Designing a nanobody against a bacterial DUF559 protein

Our target is a bacterial protein containing a DUF559 domain. Here is its sequence: MVSAEIILWSRLKNKQLKGLKFRRQYSIGNFVVDFYCPEFKLVIELDGMTHDNSENKDIKRQEFIESFGIKCLRFTNNNIYKELDKVLEFILNTLPPRPSATPPCKGGDK

The site we are looking at spans helices, a strand and the adjoining loops, and it mixes hydrophobic side chains with polar and charged ones.

Our binder is a nanobody, which starts from this sequence: QVQLVESGGGLVQAGGSLRLSCAASGSTVSINDMGWYRQAPGKQRELVAAISRRGTILYADSVKGRFTLSRDNAKNTVYLQMNSLKPEDTAVYYCNVNMTPRYWGQGTQVTVSS

Modelled complex:
Amino acid sequence: MVSAEIILWSRLKNKQLKGLKFRRQYSIGNFVVDFYCPEFKLVIELDGMTHDNSENKDIKRQEFIESFGIKCLRFTNNNIYKELDKVLEFILNTLPPRPSATPPCKGGDK
Amino acid sequence: QVQLVESGGGLVQAGGSLRLSCAASGSTVSINDMGWYRQAPGKQRELVAAISRRGTILYADSVKGRFTLSRDNAKNTVYLQMNSLKPEDTAVYYCNVNMTPRYWGQGTQVTVSS
Repeated sequence: MVSAEIILWSRLKNKQLKGLKFRRQYSIGNFVVDFYCPEFKLVIELDGMTHDNSENKDIKRQEFIESFGIKCLRFTNNNIYKELDKVLEFILNTLPPRPSATPPCKGGDK
Repeated sequence: QVQLVESGGGLVQAGGSLRLSCAASGSTVSINDMGWYRQAPGKQRELVAAISRRGTILYADSVKGRFTLSRDNAKNTVYLQMNSLKPEDTAVYYCNVNMTPRYWGQGTQVTVSS
């Protein structure tokens, strides 16, 4: 079952979610995050982690990413499989309103 | 630093109600998302309900229509009204902010007996 990352990407790519530009497998320092929206400094991660000793490392990774002013959201794979439209709505409604002077992501240059 | 104060758990018979609350303190009202997760014995922690900055609420399918999440922004507090409780709702319920692994409360036990 590959595919929560692929399923979510199919709905984020090409500025489909209200014109927001997301990048997949994006590097922040030495860490790669599942999805990143530069306009709002928003990371989205899917929970594929083991529960071994990774919790402390995950907390430190999260703190490093957040030190850049980046907001992180984490969803479970079941959120994606069973509640995808609600996940997308939640993402949109966690963002601050766009300033009128800031163009939306969909209007980017090519 | 954020401190989370949870209350409202306990033992209740099936069909009953409980109201959980969680107050976040020591931080600004710019804490954007607040919500509840739960973990039953032998199962992974799962999302129960979360509310976004602008008021969008995400519920787990298993609780829709029975649980209501609400938020008091002035107090930085969320409430989970749990109605029509079932034994399968038995779990430790954890308050969380911003849907991250950084802050979990210590959890409050909810036990629903038949």

Residues are numbered sequentially along each chain, not by an antibody scheme. Every structure and outcome here comes from computation, and none has been measured. At each step we mutate the reference, meaning the best design so far, and compare the result with it. Our first reference is the starting nanobody, which the prediction cannot place on the target with confidence.

1. We begin with R54K in CDR2, and predicted binding is essentially unchanged. The lysine keeps the positive charge and is modelled against the target's N93, but that contact brings no clear advantage. We keep R54.

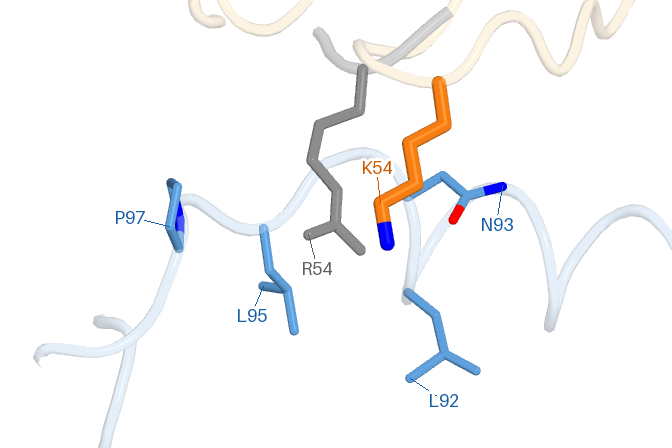
R54K near target residues L92, N93, L95 and P97, with the old side chain in gray, the new one in orange and the target's residues in blue. Dashes in these pictures mark polar contacts in a single prediction; the text goes by what most predictions agree on, which may be fewer bonds.

2. With D33N in CDR1, predicted binding is far stronger. The nanobody now takes a definite position, with its N33 against the target's F90. A neutral amide may be easier than a carboxylate to place beside that aromatic ring, at least in this sequence background. This design becomes the reference.

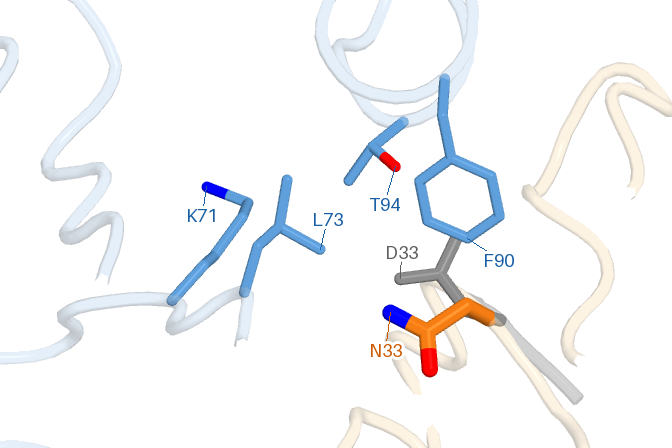
D33N beside the target's K71, L73, F90 and T94.

3. Next we combine I57V and L58M in CDR2 with T100Q in CDR3, and predicted binding is sharply reduced. In the reference, binder I57 grazes target K86, L58 rests on a hydrophobic patch of target F75, V87 and F90, and T100 hydrogen-bonds to target E66. The variant has no reliable placement, and we cannot yet say which mutation is responsible.

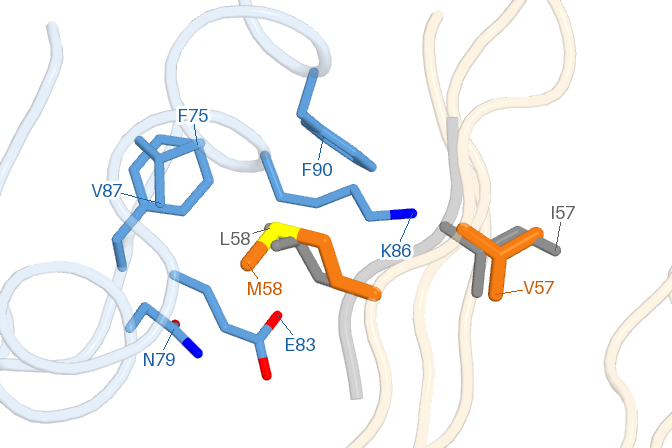
L58M and I57V with the target's F75, K86, V87 and F90.

4. The CDR3 mutations T100K, P101N and R102H are together predicted to be very harmful. Binder P101 had lain against target D58, I59, Q62 and R74, while T100 and R102 held target E66 through a hydrogen bond and a salt bridge. No dependable complex remains, perhaps because the loop loses both proline's rigidity and arginine's charge. The reference stays.

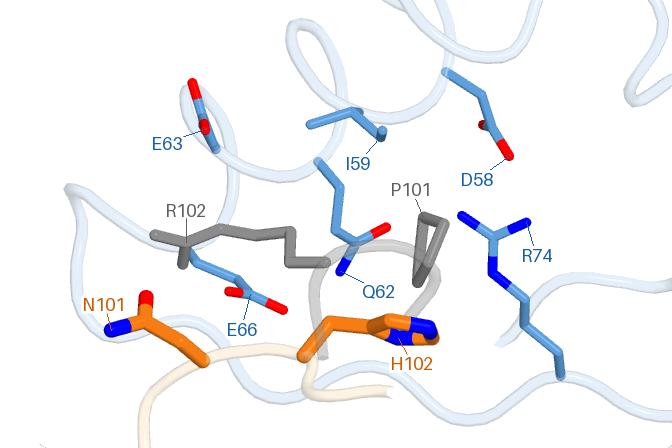
R102H and P101N, overlaid on the earlier pose, near target I59, Q62, E63, E66 and R74.

5. Now take N32F, S52G and L58V: predicted binding is much weaker. The old side chains met the target at K71, at F90 and N93, and at the hydrophobic patch, respectively. Glycine and valine may cover F90 less well, but the variant's position is too uncertain to check, and we set it aside.

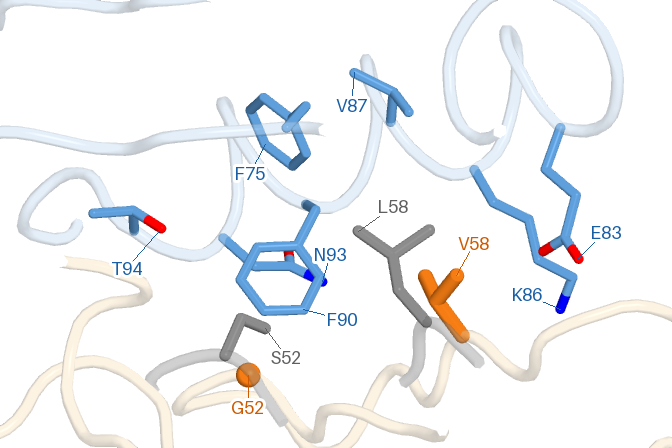
L58V and S52G among target F75, V87, F90 and N93.

6. S52T alone greatly reduces predicted binding. Serine had fitted against the target's F90 and N93, and with threonine the nanobody no longer settles into place. Threonine keeps the hydroxyl and adds a methyl group, so I infer that there is little room for a branched side chain here. We keep serine.

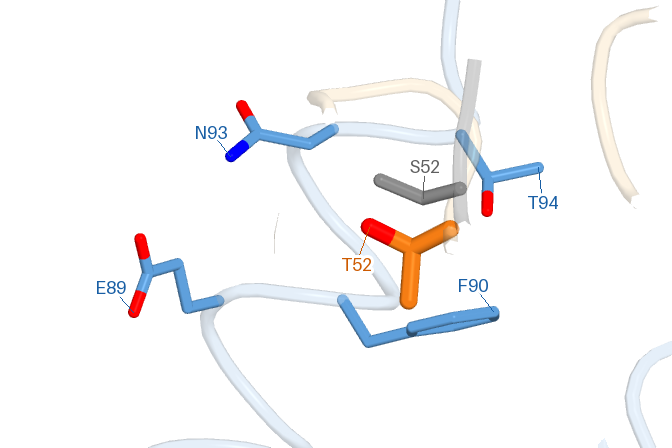
S52T, superimposed on the earlier pose, with target E89, F90, N93 and T94.

7. Back in CDR3 we try N98P, P101I and R102L, and predicted binding is far weaker. Binder N98 had only brushed target C72, but proline there could distort the loop, and leucine cannot replace R102's salt bridge to target E66. With no trustworthy structure these remain possibilities, and we keep none of the mutations.

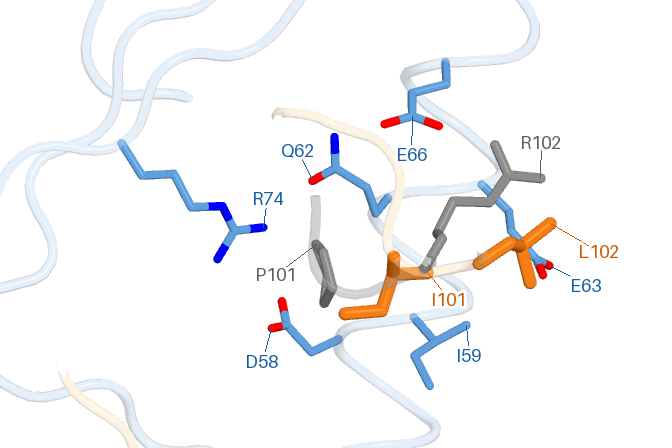
R102L and P101I, placed on the earlier pose, beside target D58, I59, Q62 and E66.

8. L58M by itself is predicted to be strongly harmful. Leucine's fit against target F75, V87 and F90 gives way to an uncertain placement, so this mutation could be enough to account for step 3. Both side chains are hydrophobic, and the contacts do not explain so large a loss. The reference is unchanged.

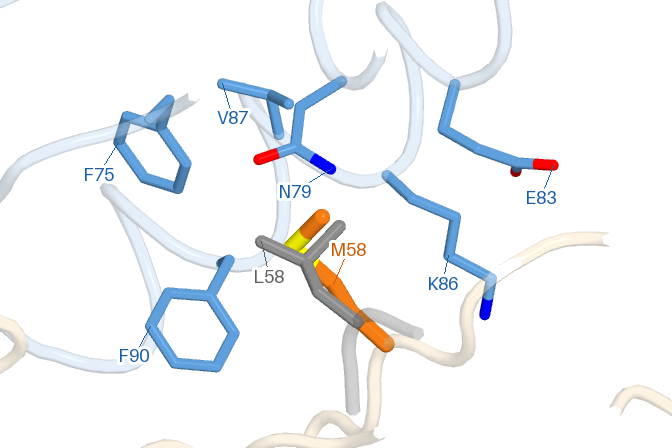
L58M facing target F75, N79, K86, V87 and F90.

9. N33D, S52A and T100S together are predicted to be harmless, with no clear gain. Binder D33 still meets target F90, and A52 adds target T94 to its contacts with F90 and N93. Meanwhile S100 lacks the hydrogen bond to target E66, and L58 leaves target V87. Notice that aspartate at 33 is tolerated in this company, so the lesson of step 2 depends on context. We stay with the reference.

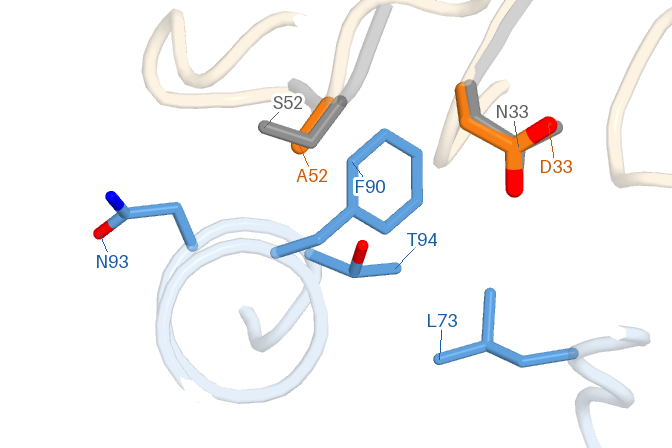
S52A and N33D next to target L73, F90, N93 and T94.

10. With R53K in CDR2, predicted binding is greatly reduced. The arginine residue had hydrogen-bonded to the target backbone at N93, T94 and L95 and leaned on P96, whereas lysine makes no lasting contact. Since the charge is the same, arginine's reach and hydrogen-bonding pattern probably matter in this pose. We discard the variant.

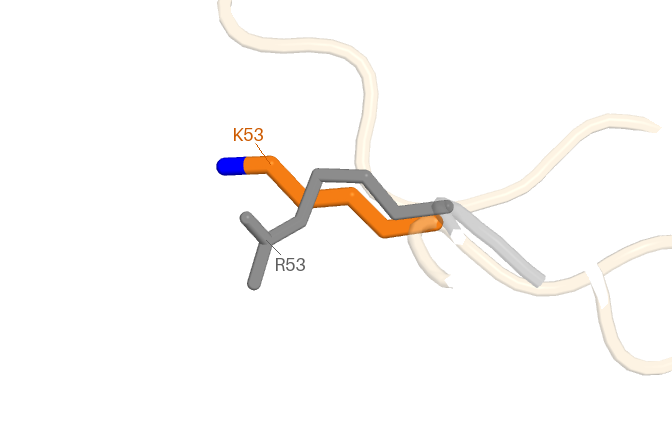
R53K, with the old binder overlaid on the new pose and no target residue near enough to draw.

11. We now put A50E, R53K and L58M together, and predicted binding is improved. The nanobody shifts on the target. Its E50 lies against target F90 as alanine did, K53 only skims target N93, and M58 spreads over target F75, N79, K86 and F90. Binder N33 leaves F90 to hydrogen-bond with target T94, and framework Q44 reaches the backbone of target D58. R53K and L58M were each harmful alone, so E50 may favor an arrangement that accommodates them, though we have not seen it in isolation. All three enter the reference.

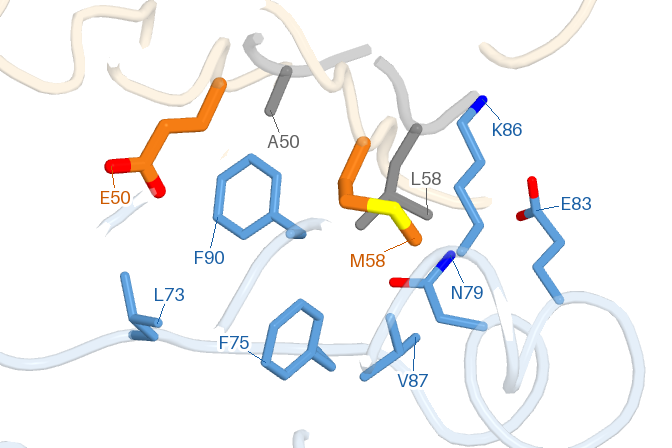
L58M and A50E with target L73, F75, N79, K86 and F90.

12. The aromatic mutations N33Y, R54F and I57Y leave predicted binding much weaker. In the reference, binder N33 hydrogen-bonds to target T94, R54 to target N93 and the L92 backbone, and the backbone of I57 to target K86. Bulky rings plausibly disrupt this polar network, and no convincing pose emerges. We drop them.

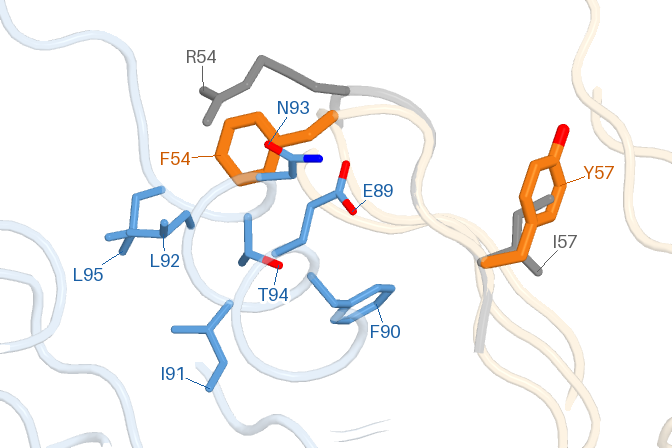
R54F and I57Y, set on the earlier pose, along target residues E89 to L95.

13. For K53R, M58L and R102T, predicted binding is reduced. Binder R53 regains its hold on the target backbone at N93 and L95, and L58 covers the hydrophobic patch. However, T102 offers target E66 hydrogen bonds in place of a salt bridge and no longer reaches the backbone of target C72. Framework contacts with target D58, I59 and T76 are also lost. Those losses may outweigh the gains, and the reference stands.

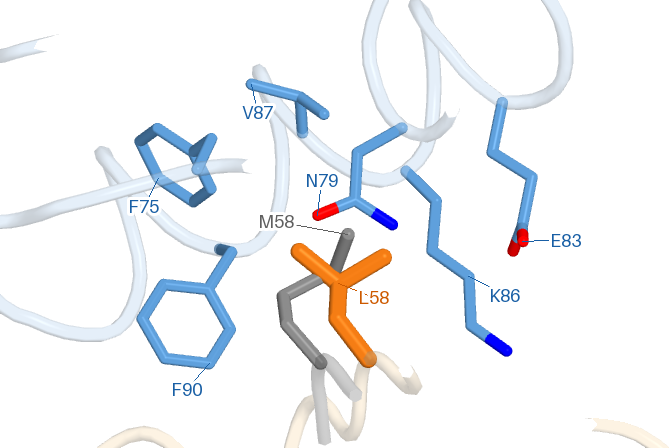
M58L against target F75, E83, K86, V87 and F90.

14. K53F, R54S and M58D are predicted to be highly harmful as a set. Aspartate would bring a charge to where methionine covered target F75 and F90, and serine is probably too short for R54's bonds to target L92 and N93. The variant cannot be placed reliably, and we leave it behind.

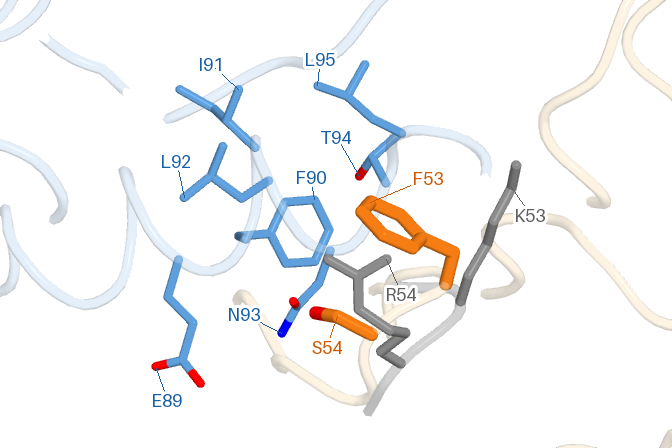
K53F and R54S, overlaid on the earlier pose, near target L92, N93, T94 and L95.

15. When we make N32S, K53L and T100S, predicted binding is weaker. Binder S100 stays on target G69 and gains a hydrogen bond to the I70 backbone, while L53, like lysine, hardly meets target N93. The cost may lie at target K71, which loses both a light touch from position 32 and a hydrogen bond from the backbone of binder N98. Nothing is carried forward.

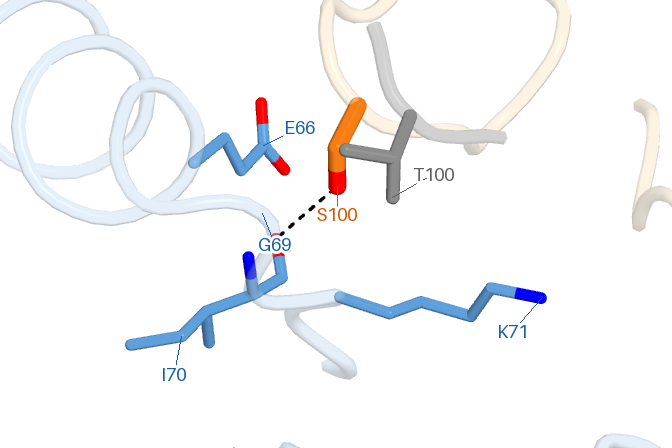
T100S beside target E66, G69, I70 and K71.

16. Predicted binding is far weaker with N33P, K53R and M58L. Binder P33 still touches target T94 but cannot make asparagine's hydrogen bond. R53 bonds to the backbone of target L95 and L58 stays on the patch, yet binder T56 loses target K86 and D61 loses target T76. Proline is a plausible cause, although the two reversions also feature in the loss at step 13. We retain the reference.

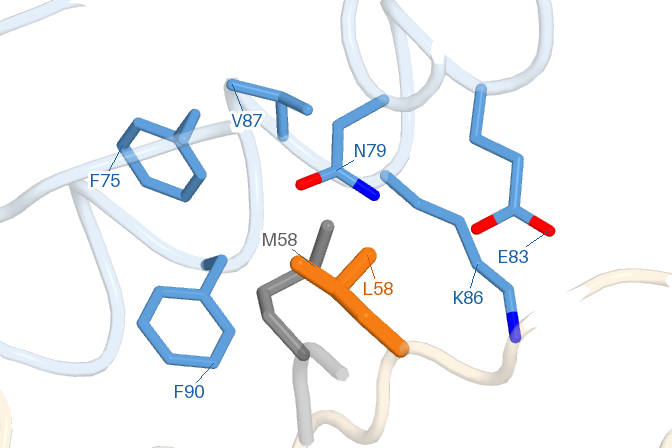
M58L with target F75, N79, K86 and F90.

17. I31T, S52A and T100Q make predicted binding stronger. Position 31 has no persistent target contact before or after, and A52 keeps serine's place against target F90 and N93. Binder Q100 stays on target G69 and adds a hydrogen bond to the I70 backbone, while framework Q39 gains one to target N56. Serine also bonded to I70 in step 15, so that bond is no guarantee of a gain. We credit the mutations jointly and adopt this design as the reference.

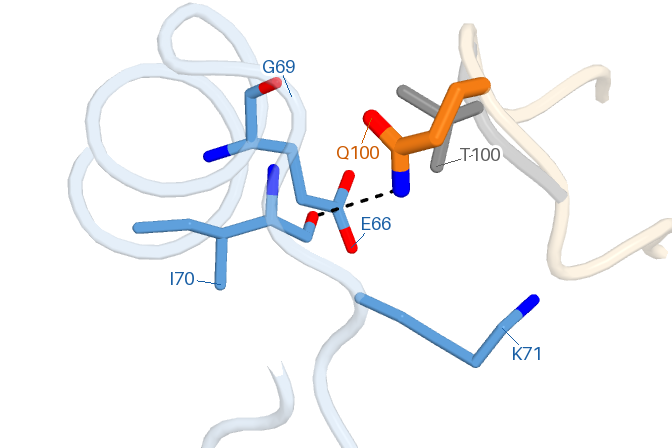
T100Q near target E66, G69, I70 and K71.

18. With A52G, M58Q and Y59N in CDR2, predicted binding is severely reduced. Binder A52 had touched target F90 and N93, M58 had stretched across the hydrophobic patch, and the backbone of Y59 had bonded to target N79. The placement now becomes uncertain, possibly because the loop gives up too much nonpolar surface. The reference holds.

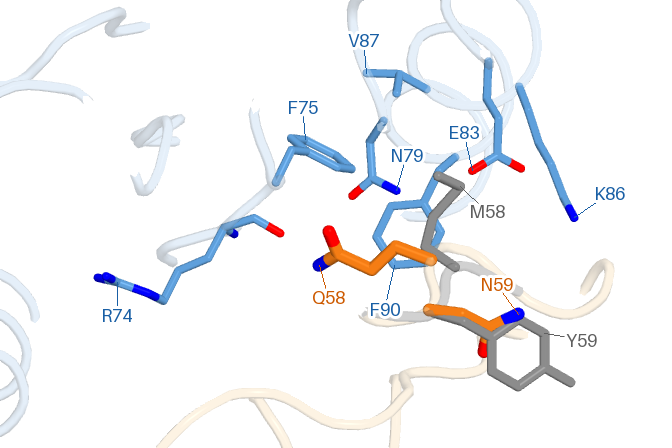
M58Q and Y59N, superimposed on the earlier pose, with target F75, N79, V87 and F90.

The best design overall is the one from step 17. It carries I31T, D33N, A50E, S52A, R53K, L58M and T100Q, its interface is modelled with confidence, and its predicted binding is far stronger than at the start.

Here is its sequence: QVQLVESGGGLVQAGGSLRLSCAASGSTVSTNNMGWYRQAPGKQRELVAEIAKRGTIMYADSVKGRFTLSRDNAKNTVYLQMNSLKPEDTAVYYCNVNMQPRYWGQGTQVTVSS

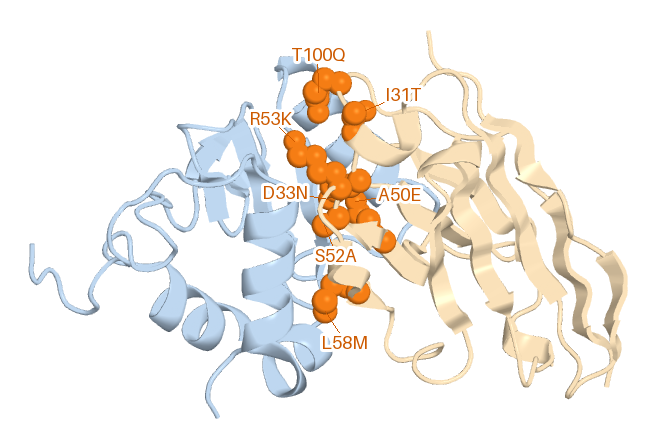
The whole final complex, with the target in pale blue, the binder in pale orange and the side chains that differ from the start as orange spheres.

So what does this target want from a binder? The predictions favor a CDR2 that covers the target's F75, V87 and F90. That means a hydrophobic side chain at binder position 58, with leucine preferred in the earlier pose and methionine working alongside E50 and K53, and a small serine or alanine at 52.

Around that patch, they favor polar partners: binder N33 for target T94, R54 for target N93 and the neighboring backbone, and a positive R102 for target E66. Binder N98 and Q100 hydrogen-bond along target I70 to C72. The framework joins in too, with D61 bonding to target T76 and N78, and K64 pairing with target E83.

The predictions argue against threonine at 52. They also disfavor, on evidence from combined mutations only, glycine at 52, polar residues at 58, aromatic rings at 33 and 54, proline at 33 or 98, and the loss of R102. Above all, they favor judging neighboring positions together, because a mutation predicted to be harmful alone can belong to a helpful combination when the pose shifts.